The target is an AAA+ ATPase domain-containing protein from Bacillota, possibly just one domain of it.

Target sequence: MACVKVASFPFFKTLDDFDFDFQPTVNKQQIMDLASLRFIENNENILFVGTPGVGKTHLATAIGIECARSRYSTYFISFHELIAQLKKALLENRLETRLKHFAKYKILIIDEIGYLPIDLDASNLFFQLIAKRYEKHCTIITTNSNFSKWPDIFGSPTIANAILDRLLHHSHIISIKGPIL

Starting nanobody, numbered sequentially along the chain: QVQLQESGGGTVQPGGSLKLSCSAAPERDTIIYRMGWFRQAPGQEREFVAGIRAFSGTTYYADSVKGRFTISRDNAMNAVYLQMNSVKAEDTAVYYCAAEVIIYGATPVLRFRYWGQGTQVTVSS

Predicted structure:
Amino acid sequence: MACVKVASFPFFKTLDDFDFDFQPTVNKQQIMDLASLRFIENNENILFVGTPGVGKTHLATAIGIECARSRYSTYFISFHELIAQLKKALLENRLETRLKHFAKYKILIIDEIGYLPIDLDASNLFFQLIAKRYEKHCTIITTNSNFSKWPDIFGSPTIANAILDRLLHHSHIISIKGPIL
Amino acid sequence: QVQLQESGGGTVQPGGSLKLSCSAAPERDTIIYRMGWFRQAPGQEREFVAGIRAFSGTTYYADSVKGRFTISRDNAMNAVYLQMNSVKAEDTAVYYCAAEVIIYGATPVLRFRYWGQGTQVTVSS
């Protein structure tokens, strides 16, 4: 239970709380397979892609709760708050310490990537974090933007593609397109 | 799923050059993660030649072709190329285009899974 308390989940909603019948575009068996936590053994990532309000954050949080209940170090943060903390750490000359802090979690959930564009400095900071986590830990993300839009979001095709290269390498991509929940 | 088709094979003199092409046609649920070239000479195992990561553009080469072969891709045409320079007799083989993909809703598979039919390259004096 300590892992659940420190994970900073935005709400406490489990898979039992998700209405799969109301969101038929989600493959329930696939979600239950992810909830078995086998993806952690190979440091696989999970990417939830879909329009706002279709259940991405609920599913990401629910899987995160399962990880924390199984005593994996787990942390939830919105993309914009993550960027804000990294920028602050850079200005305070403690960036490496802050990158290591986020890089240590076995499961890091980053919510709402691409809701608003970010500047190049922020994009570089995010890449540094993704590179530190690459092939070592599991990153779960939610986004309302297909990957073709990521160059615009990150302000650079080069940086966006470097991020995608690492995030997609060992990944489960879950597309959710149905009704707003 | 992805369909791969090679072209550009043929006969070339030692020290000469040849460019192979591979077009890729992935389905909508399929993201190409890596593309590469493999080759197989008669009586030999298929061996890696060169590869390129689709997003970063990072390239990889077998030691036997470093400095002589260049892999590249065309952003507009969904294609990958192998520029073969300073060719040697030991480069004679069937060359295969290959892809590693990510399929929406599937468990990731960490290998080249899709293959073209192959194109013959013959280096002869």

Every structure and every effect on binding described here comes from computation, not from experiment.

The first variant is R53->L/F55->V/S56->A/I102->R. In the binder's CDR2, R53 forms a salt bridge with target D165 and a hydrogen bond with Y134, F55 lies against target N161, L164, D165 and L168, and S56 touches D165. In CDR3, I102 rests on target L168 and I173. Do these mutations weaken or strengthen the binder's predicted grip?

Prediction: They weaken it greatly, and the variant has no reliable placement on the target. Leucine cannot form the salt bridge, valine and alanine offer less surface, and arginine brings a charge to a hydrophobic patch. Any of these could matter, but their effects cannot be separated. The starting sequence remains the working design.

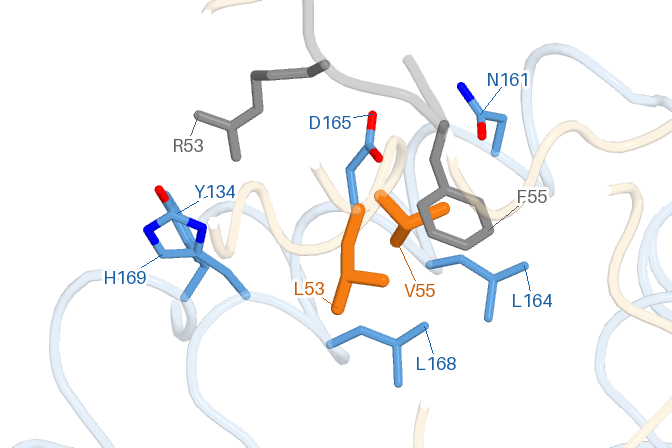
F55->V and R53->L near target Y134, N161, L164, D165 and L168, with old side chains in gray, new ones in orange and target residues in blue. Each close-up shows one of several predicted models, with close polar atoms joined by dashes; the text goes by what most predictions agree on, which may be fewer bonds.

Y104, in the binder's CDR3, lies against target I173 and the strand residue S175. How would you classify the effect of Y104->K on predicted affinity: enhancing, neutral or detrimental?

Prediction: Detrimental, and severely so. No dependable bound structure emerges, and Y104 stays. A tyrosine ring gives the target's isoleucine a broad, flat surface to lean on, which a thin, flexible, charged lysine probably cannot supply.

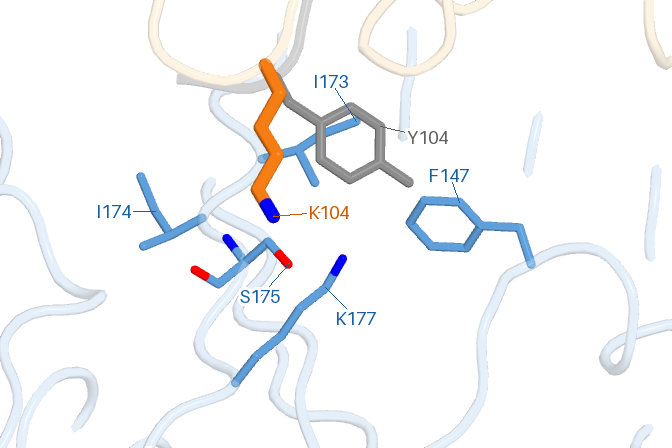
Y104->K, overlaid on the earlier design's pose, near target F147, I173, S175 and K177.

Farther along CDR3, P108 nestles against target E44, H170, S171 and H172. Does P108->T make the binder less effective in the model?

Prediction: Yes, far less effective. The variant's position on the target becomes uncertain, so the proline is kept. Its ring both provides a compact contact surface and restricts the backbone. Threonine is similar in size, but likely reproduces neither the fit nor the stiffness.

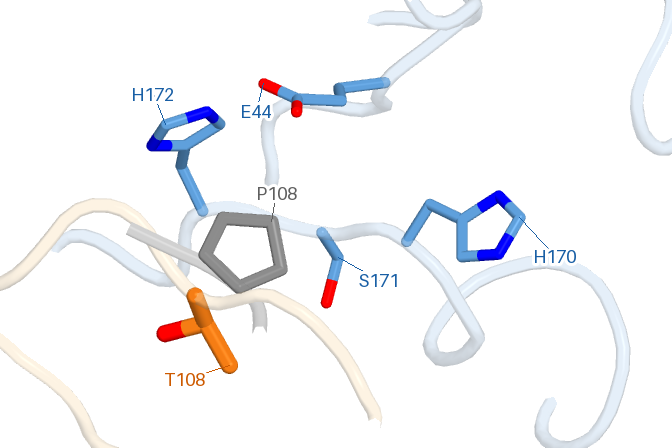
P108->T, overlaid on the earlier design's pose, beside target E44, H170, S171 and H172.

The backbone of binder G105 hydrogen bonds to target Q30 and to the backbone of target I173. Is it true, as a colleague thinks, that the G105->T variant is predicted to bind more poorly than the working design?

Prediction: Yes, much more poorly, with no convincing complex to inspect. Threonine can make backbone hydrogen bonds in principle, but its branched side chain takes up room and disfavors conformations open to glycine. It may keep the loop from approaching the target closely enough. G105 is retained.

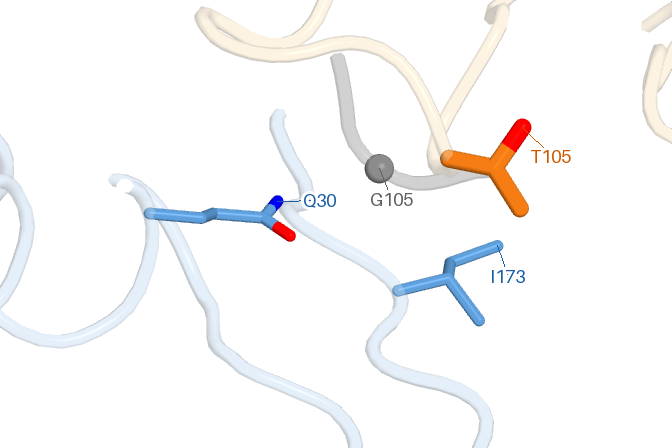
G105->T, overlaid on the earlier design's pose, near target Q30 and I173.

In CDR1, the binder's I31 leans on F147, an aromatic residue in a target helix. Would I31->P loosen or tighten the modelled hold?

Prediction: It loosens it sharply, leaving the binding arrangement unresolved. Proline has a shorter reach than isoleucine, lacks a backbone NH and could bend CDR1 away from the target's ring. Either lost hydrophobic contact or an altered loop might be responsible. The working design keeps I31.

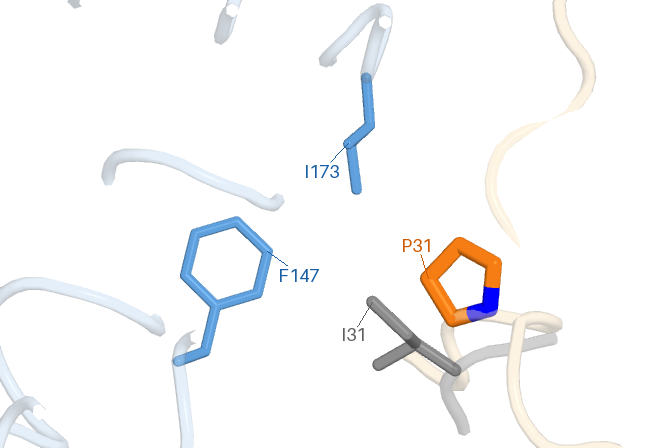
I31->P, overlaid on the earlier design's pose, near target F147 and I173.

Back in CDR3, T107 sits against target H172, just before the binder's P108. Is T107->P enhancing, neutral or detrimental to computed affinity?

Prediction: Enhancing, and this variant becomes the working design. P107 only grazes target H172, so added contact does not explain the gain. A plausible reason is that consecutive prolines hold CDR3 in a shape suited to the target strand, reducing the flexibility it must give up on binding.

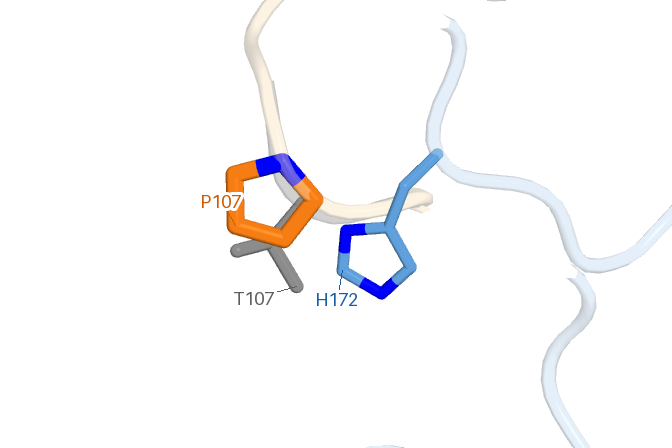
T107->P next to target H172.

In this new working design, L110 of CDR3 rests against target H169 and H170. Does L110->D render the binder less effective, as modelled?

Prediction: No, more effective. D110 makes a hydrogen bond to target H169 in place of the leucine's nonpolar contacts. Histidine rings can both donate and accept hydrogen bonds, so this part of the target may be better served by a short polar partner. D110 joins P107 in the working design.

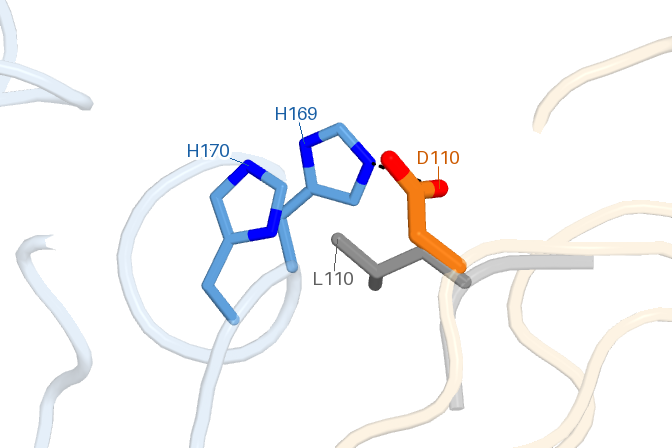
L110->D beside target H169 and H170.

F112, late in the binder's CDR3, has no lasting contact with the target. Would you agree with someone who expects F112->Y to bind more poorly than the working design?

Prediction: No, binding is comparable. Y112 also stays clear of the target. The aromatic ring is preserved and the added hydroxyl finds no steady partner across the interface, which probably explains the lack of effect. The mutation is not carried forward.

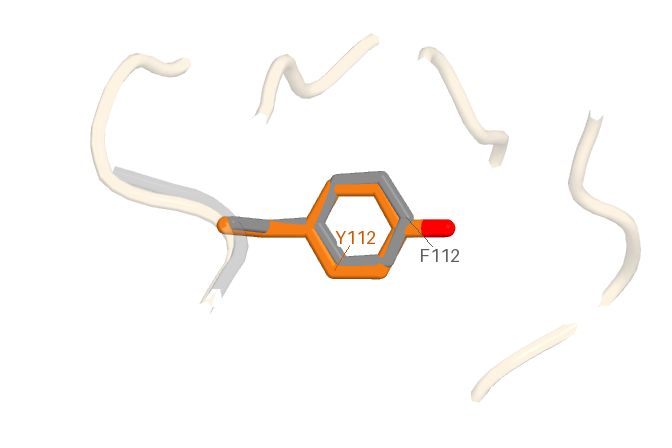
F112->Y, with no target residue near enough to be drawn.

T58, in the binder's CDR2, likewise makes no persistent contact with the target. Does T58->I weaken or strengthen the predicted grip?

Prediction: Neither, the grip is essentially unchanged. I58 does not engage the target either. Isoleucine keeps threonine's branching near the backbone, and extra hydrophobic surface presumably earns nothing without a partner to cover. The working design keeps T58.

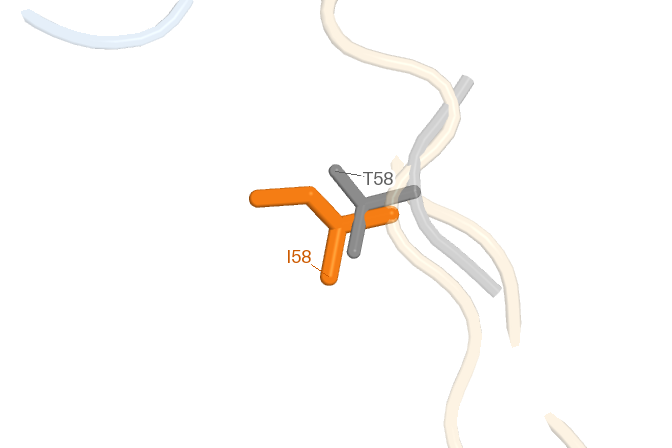
T58->I, with no target residue in drawing range.

A106, between G105 and P107 in CDR3, just brushes target S171 and H172. Where would you place the modelled effect of A106->S: enhancing, neutral or detrimental?

Prediction: Neutral. S106 has the same faint contact with those target residues. Serine appears small enough to be accommodated, but its hydroxyl gains no hydrogen bond to the target. Alanine remains in the working design.

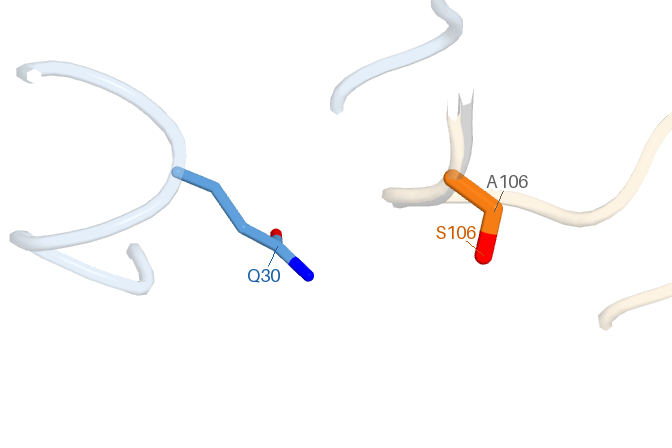
A106->S with target Q30 nearby.

The binder's I102 bridges L168, in a target helix, and I173, in a target strand. With I102->W, is the binder predicted to be less effective?

Prediction: Yes, by a wide margin, and the model cannot place it with confidence. Tryptophan is also hydrophobic, but its rigid double ring is much bulkier and may not fit where isoleucine does. The earlier arginine at this position came with other mutations, whereas this variant shows that changing I102 alone can be costly. Isoleucine stays.

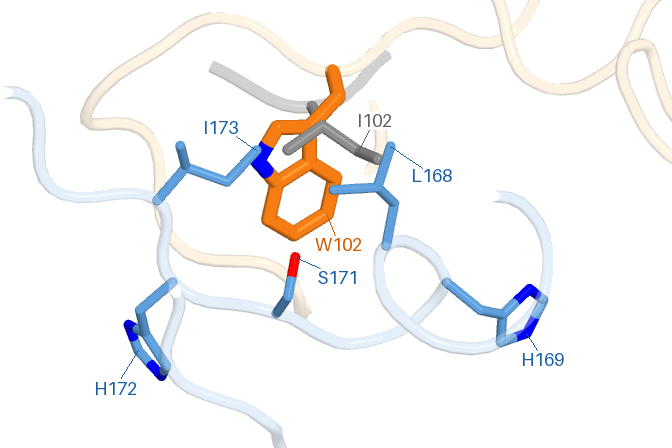
I102->W among target L168, H169, S171, H172 and I173.

G105->T now comes up in a binder carrying P107 and D110. The glycine's backbone still hydrogen bonds to target Q30 and I173. Is a colleague justified in expecting this variant to bind more poorly than the working design?

Prediction: Yes, far more poorly, again without a trustworthy bound structure. The improvements elsewhere in CDR3 do not make threonine tolerable. The same result in both backgrounds supports the idea that this position needs glycine's small size or backbone freedom, and G105 is kept.

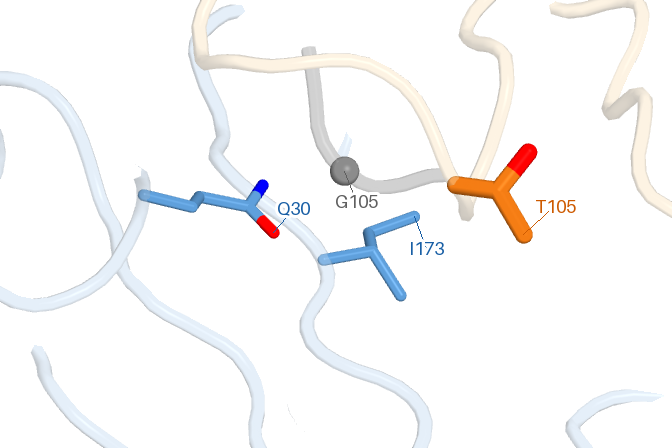
G105->T near target Q30 and I173.

The next variant, Y33->G/S56->Y/I102->T/P108->Y, spans all three binding loops. Y33 in CDR1 hydrogen bonds to target D165, including its backbone, and lies against D165 and H169. S56 touches target D165, I102 rests on L168 and I173, and P108 meets E44, H170, S171 and H172. Does the combination weaken or strengthen the computed hold?

Prediction: It weakens it drastically, and no clear mode of binding remains. The variant removes an aromatic ring, makes a hydrophobic contact smaller and more polar, and puts large rings where compact residues sat. Gaps and crowding are both plausible, but no single mutation can be blamed. None is adopted.

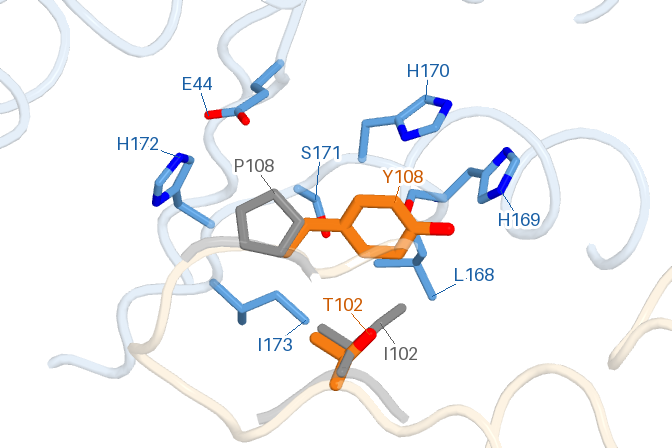
P108->Y and I102->T, overlaid on the earlier design's pose, near target E44, L168, H170, S171, H172 and I173.

Now Y33 changes alone, starting from those same hydrogen bonds to target D165 and its ring contacts with D165 and H169. Is Y33->D enhancing, neutral or detrimental for predicted affinity?

Prediction: Strongly detrimental, with the binder's orientation left in doubt. Aspartate takes away the ring and would put a negative charge close to the target's own negative D165. Lost packing and repulsion are both likely contributors. Y33 remains in the working design.

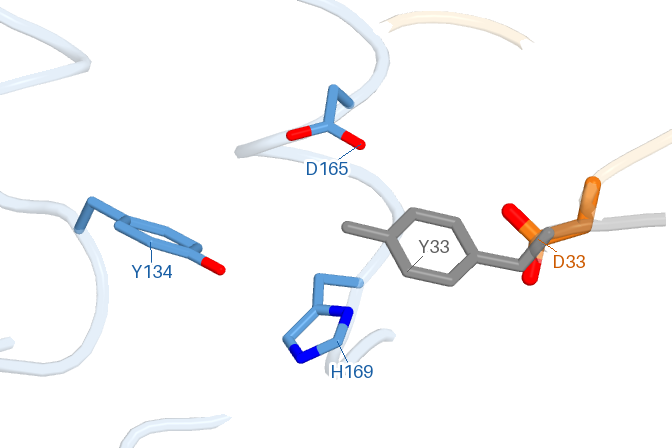
Y33->D near target Y134, D165 and H169.

Consider D29->N/Y33->F/A54->L/D110->N. The binder's D29 in CDR1 and A54 in CDR2 have no steady contact with the target. Y33 hydrogen bonds to target D165 and lies against D165 and H169, while D110 hydrogen bonds to H169. Does this set make the binder less effective in the model?

Prediction: No, more effective, and all four mutations enter the working design. F33 still lies against target D165 and H169, although the hydrogen bonds are gone. N110 hydrogen bonds to target H170 instead of H169, while N29 and L54 remain out of contact. The gain cannot be assigned to any one mutation, and the contacts do not readily explain it. They do suggest that the hydroxyl at position 33 and the charge at position 110 are dispensable, at least in this combination.

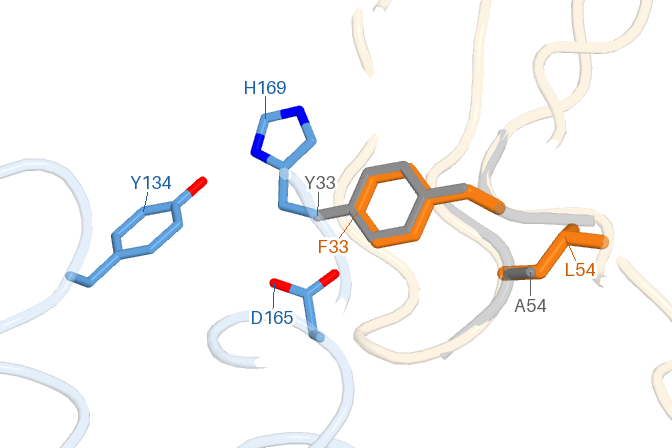
Y33->F and A54->L, with target Y134, D165 and H169.

In CDR2, F55 spreads across N161, L164, D165 and L168 on a target helix. Is it true, as a colleague suggests, that F55->Q is predicted to bind more poorly than the working design?

Prediction: Yes, considerably more poorly, and no credible complex is obtained. Glutamine might seem a reasonable partner for the target's asparagine and aspartate, but the site also contains leucines. A flexible amide probably cannot cover them as the phenyl ring does. F55 is retained.

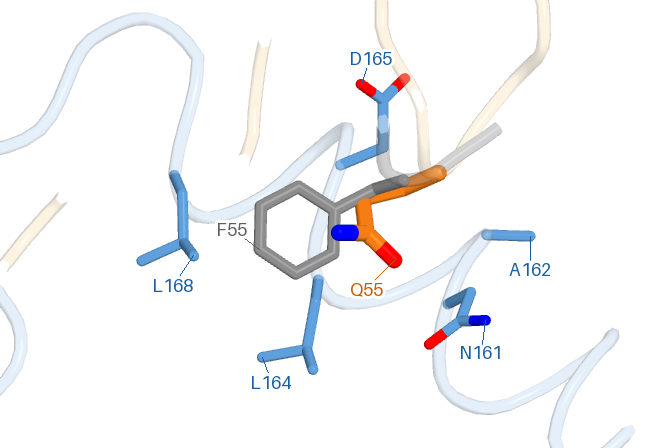
F55->Q beside target N161, A162, L164, D165 and L168.

With F55 still resting on target N161, L164, D165 and L168, does F55->K weaken or strengthen the modelled grip?

Prediction: It weakens it greatly, leaving no well-defined placement. Lysine could in principle pair with target D165, but the binder's R53 already does so, and a slender charged chain is a poor cover for leucines. Together with the glutamine result, this suggests that the site needs a broad nonpolar surface. Phenylalanine stays.

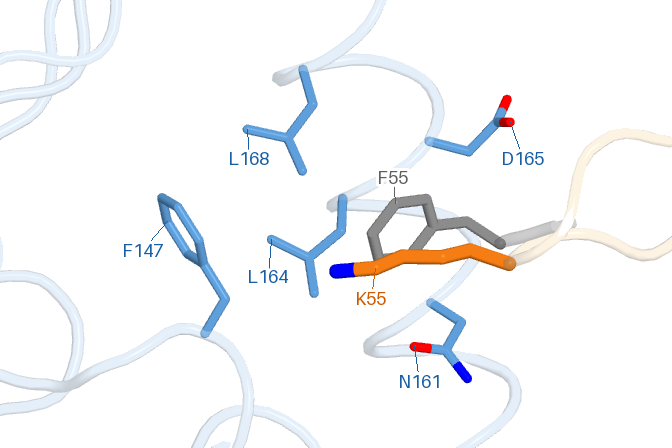
F55->K, overlaid on the earlier design's pose, near target F147, N161, L164, D165 and L168.

The best design overall carries D29->N/Y33->F/A54->L/T107->P/L110->N relative to the start. It is predicted to bind far better than the starting nanobody, and its interface is modelled with confidence.

Final sequence: QVQLQESGGGTVQPGGSLKLSCSAAPERNTIIFRMGWFRQAPGQEREFVAGIRLFSGTTYYADSVKGRFTISRDNAMNAVYLQMNSVKAEDTAVYYCAAEVIIYGAPPVNRFRYWGQGTQVTVSS

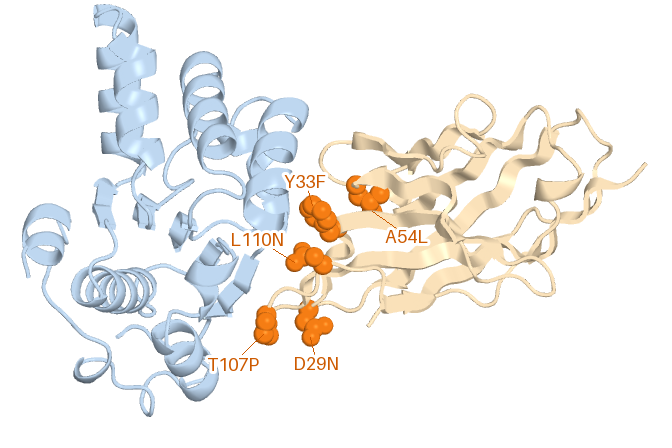
The whole final complex, with the target in pale blue, the binder in pale orange and side chains that differ from the start as orange spheres.

What, then, does this target want from a binder? The predictions favor well-fitted hydrophobic and aromatic side chains: I31 against target F147, F55 over L164 and L168, I102 between L168 and I173, and Y104 against I173 and S175. They also favor a ring at binder position 33 against target D165 and H169, where phenylalanine serves in the best design.

Polar contacts complete the modelled interface. Binder R53 pairs with target D165 and hydrogen bonds to Y134, S56 hydrogen bonds to D165, and R34 to H169, though none of these binder residues is tested alone. At binder position 110, the predictions favor a short polar side chain that can hydrogen bond to target H169 or H170. Along the target strand, they favor G105 for its backbone bonds to Q30 and I173, P108 against E44 and H170 through H172, and P107, perhaps for loop shape.

The predictions argue against lysine or glutamine in place of F55, lysine at 104, aspartate at 33, tryptophan at 102, proline at 31, and threonine at 105 or 108. The modest changes tried at binder positions 58, 106 and 112, which have little or no contact with the target, offer no computed gain.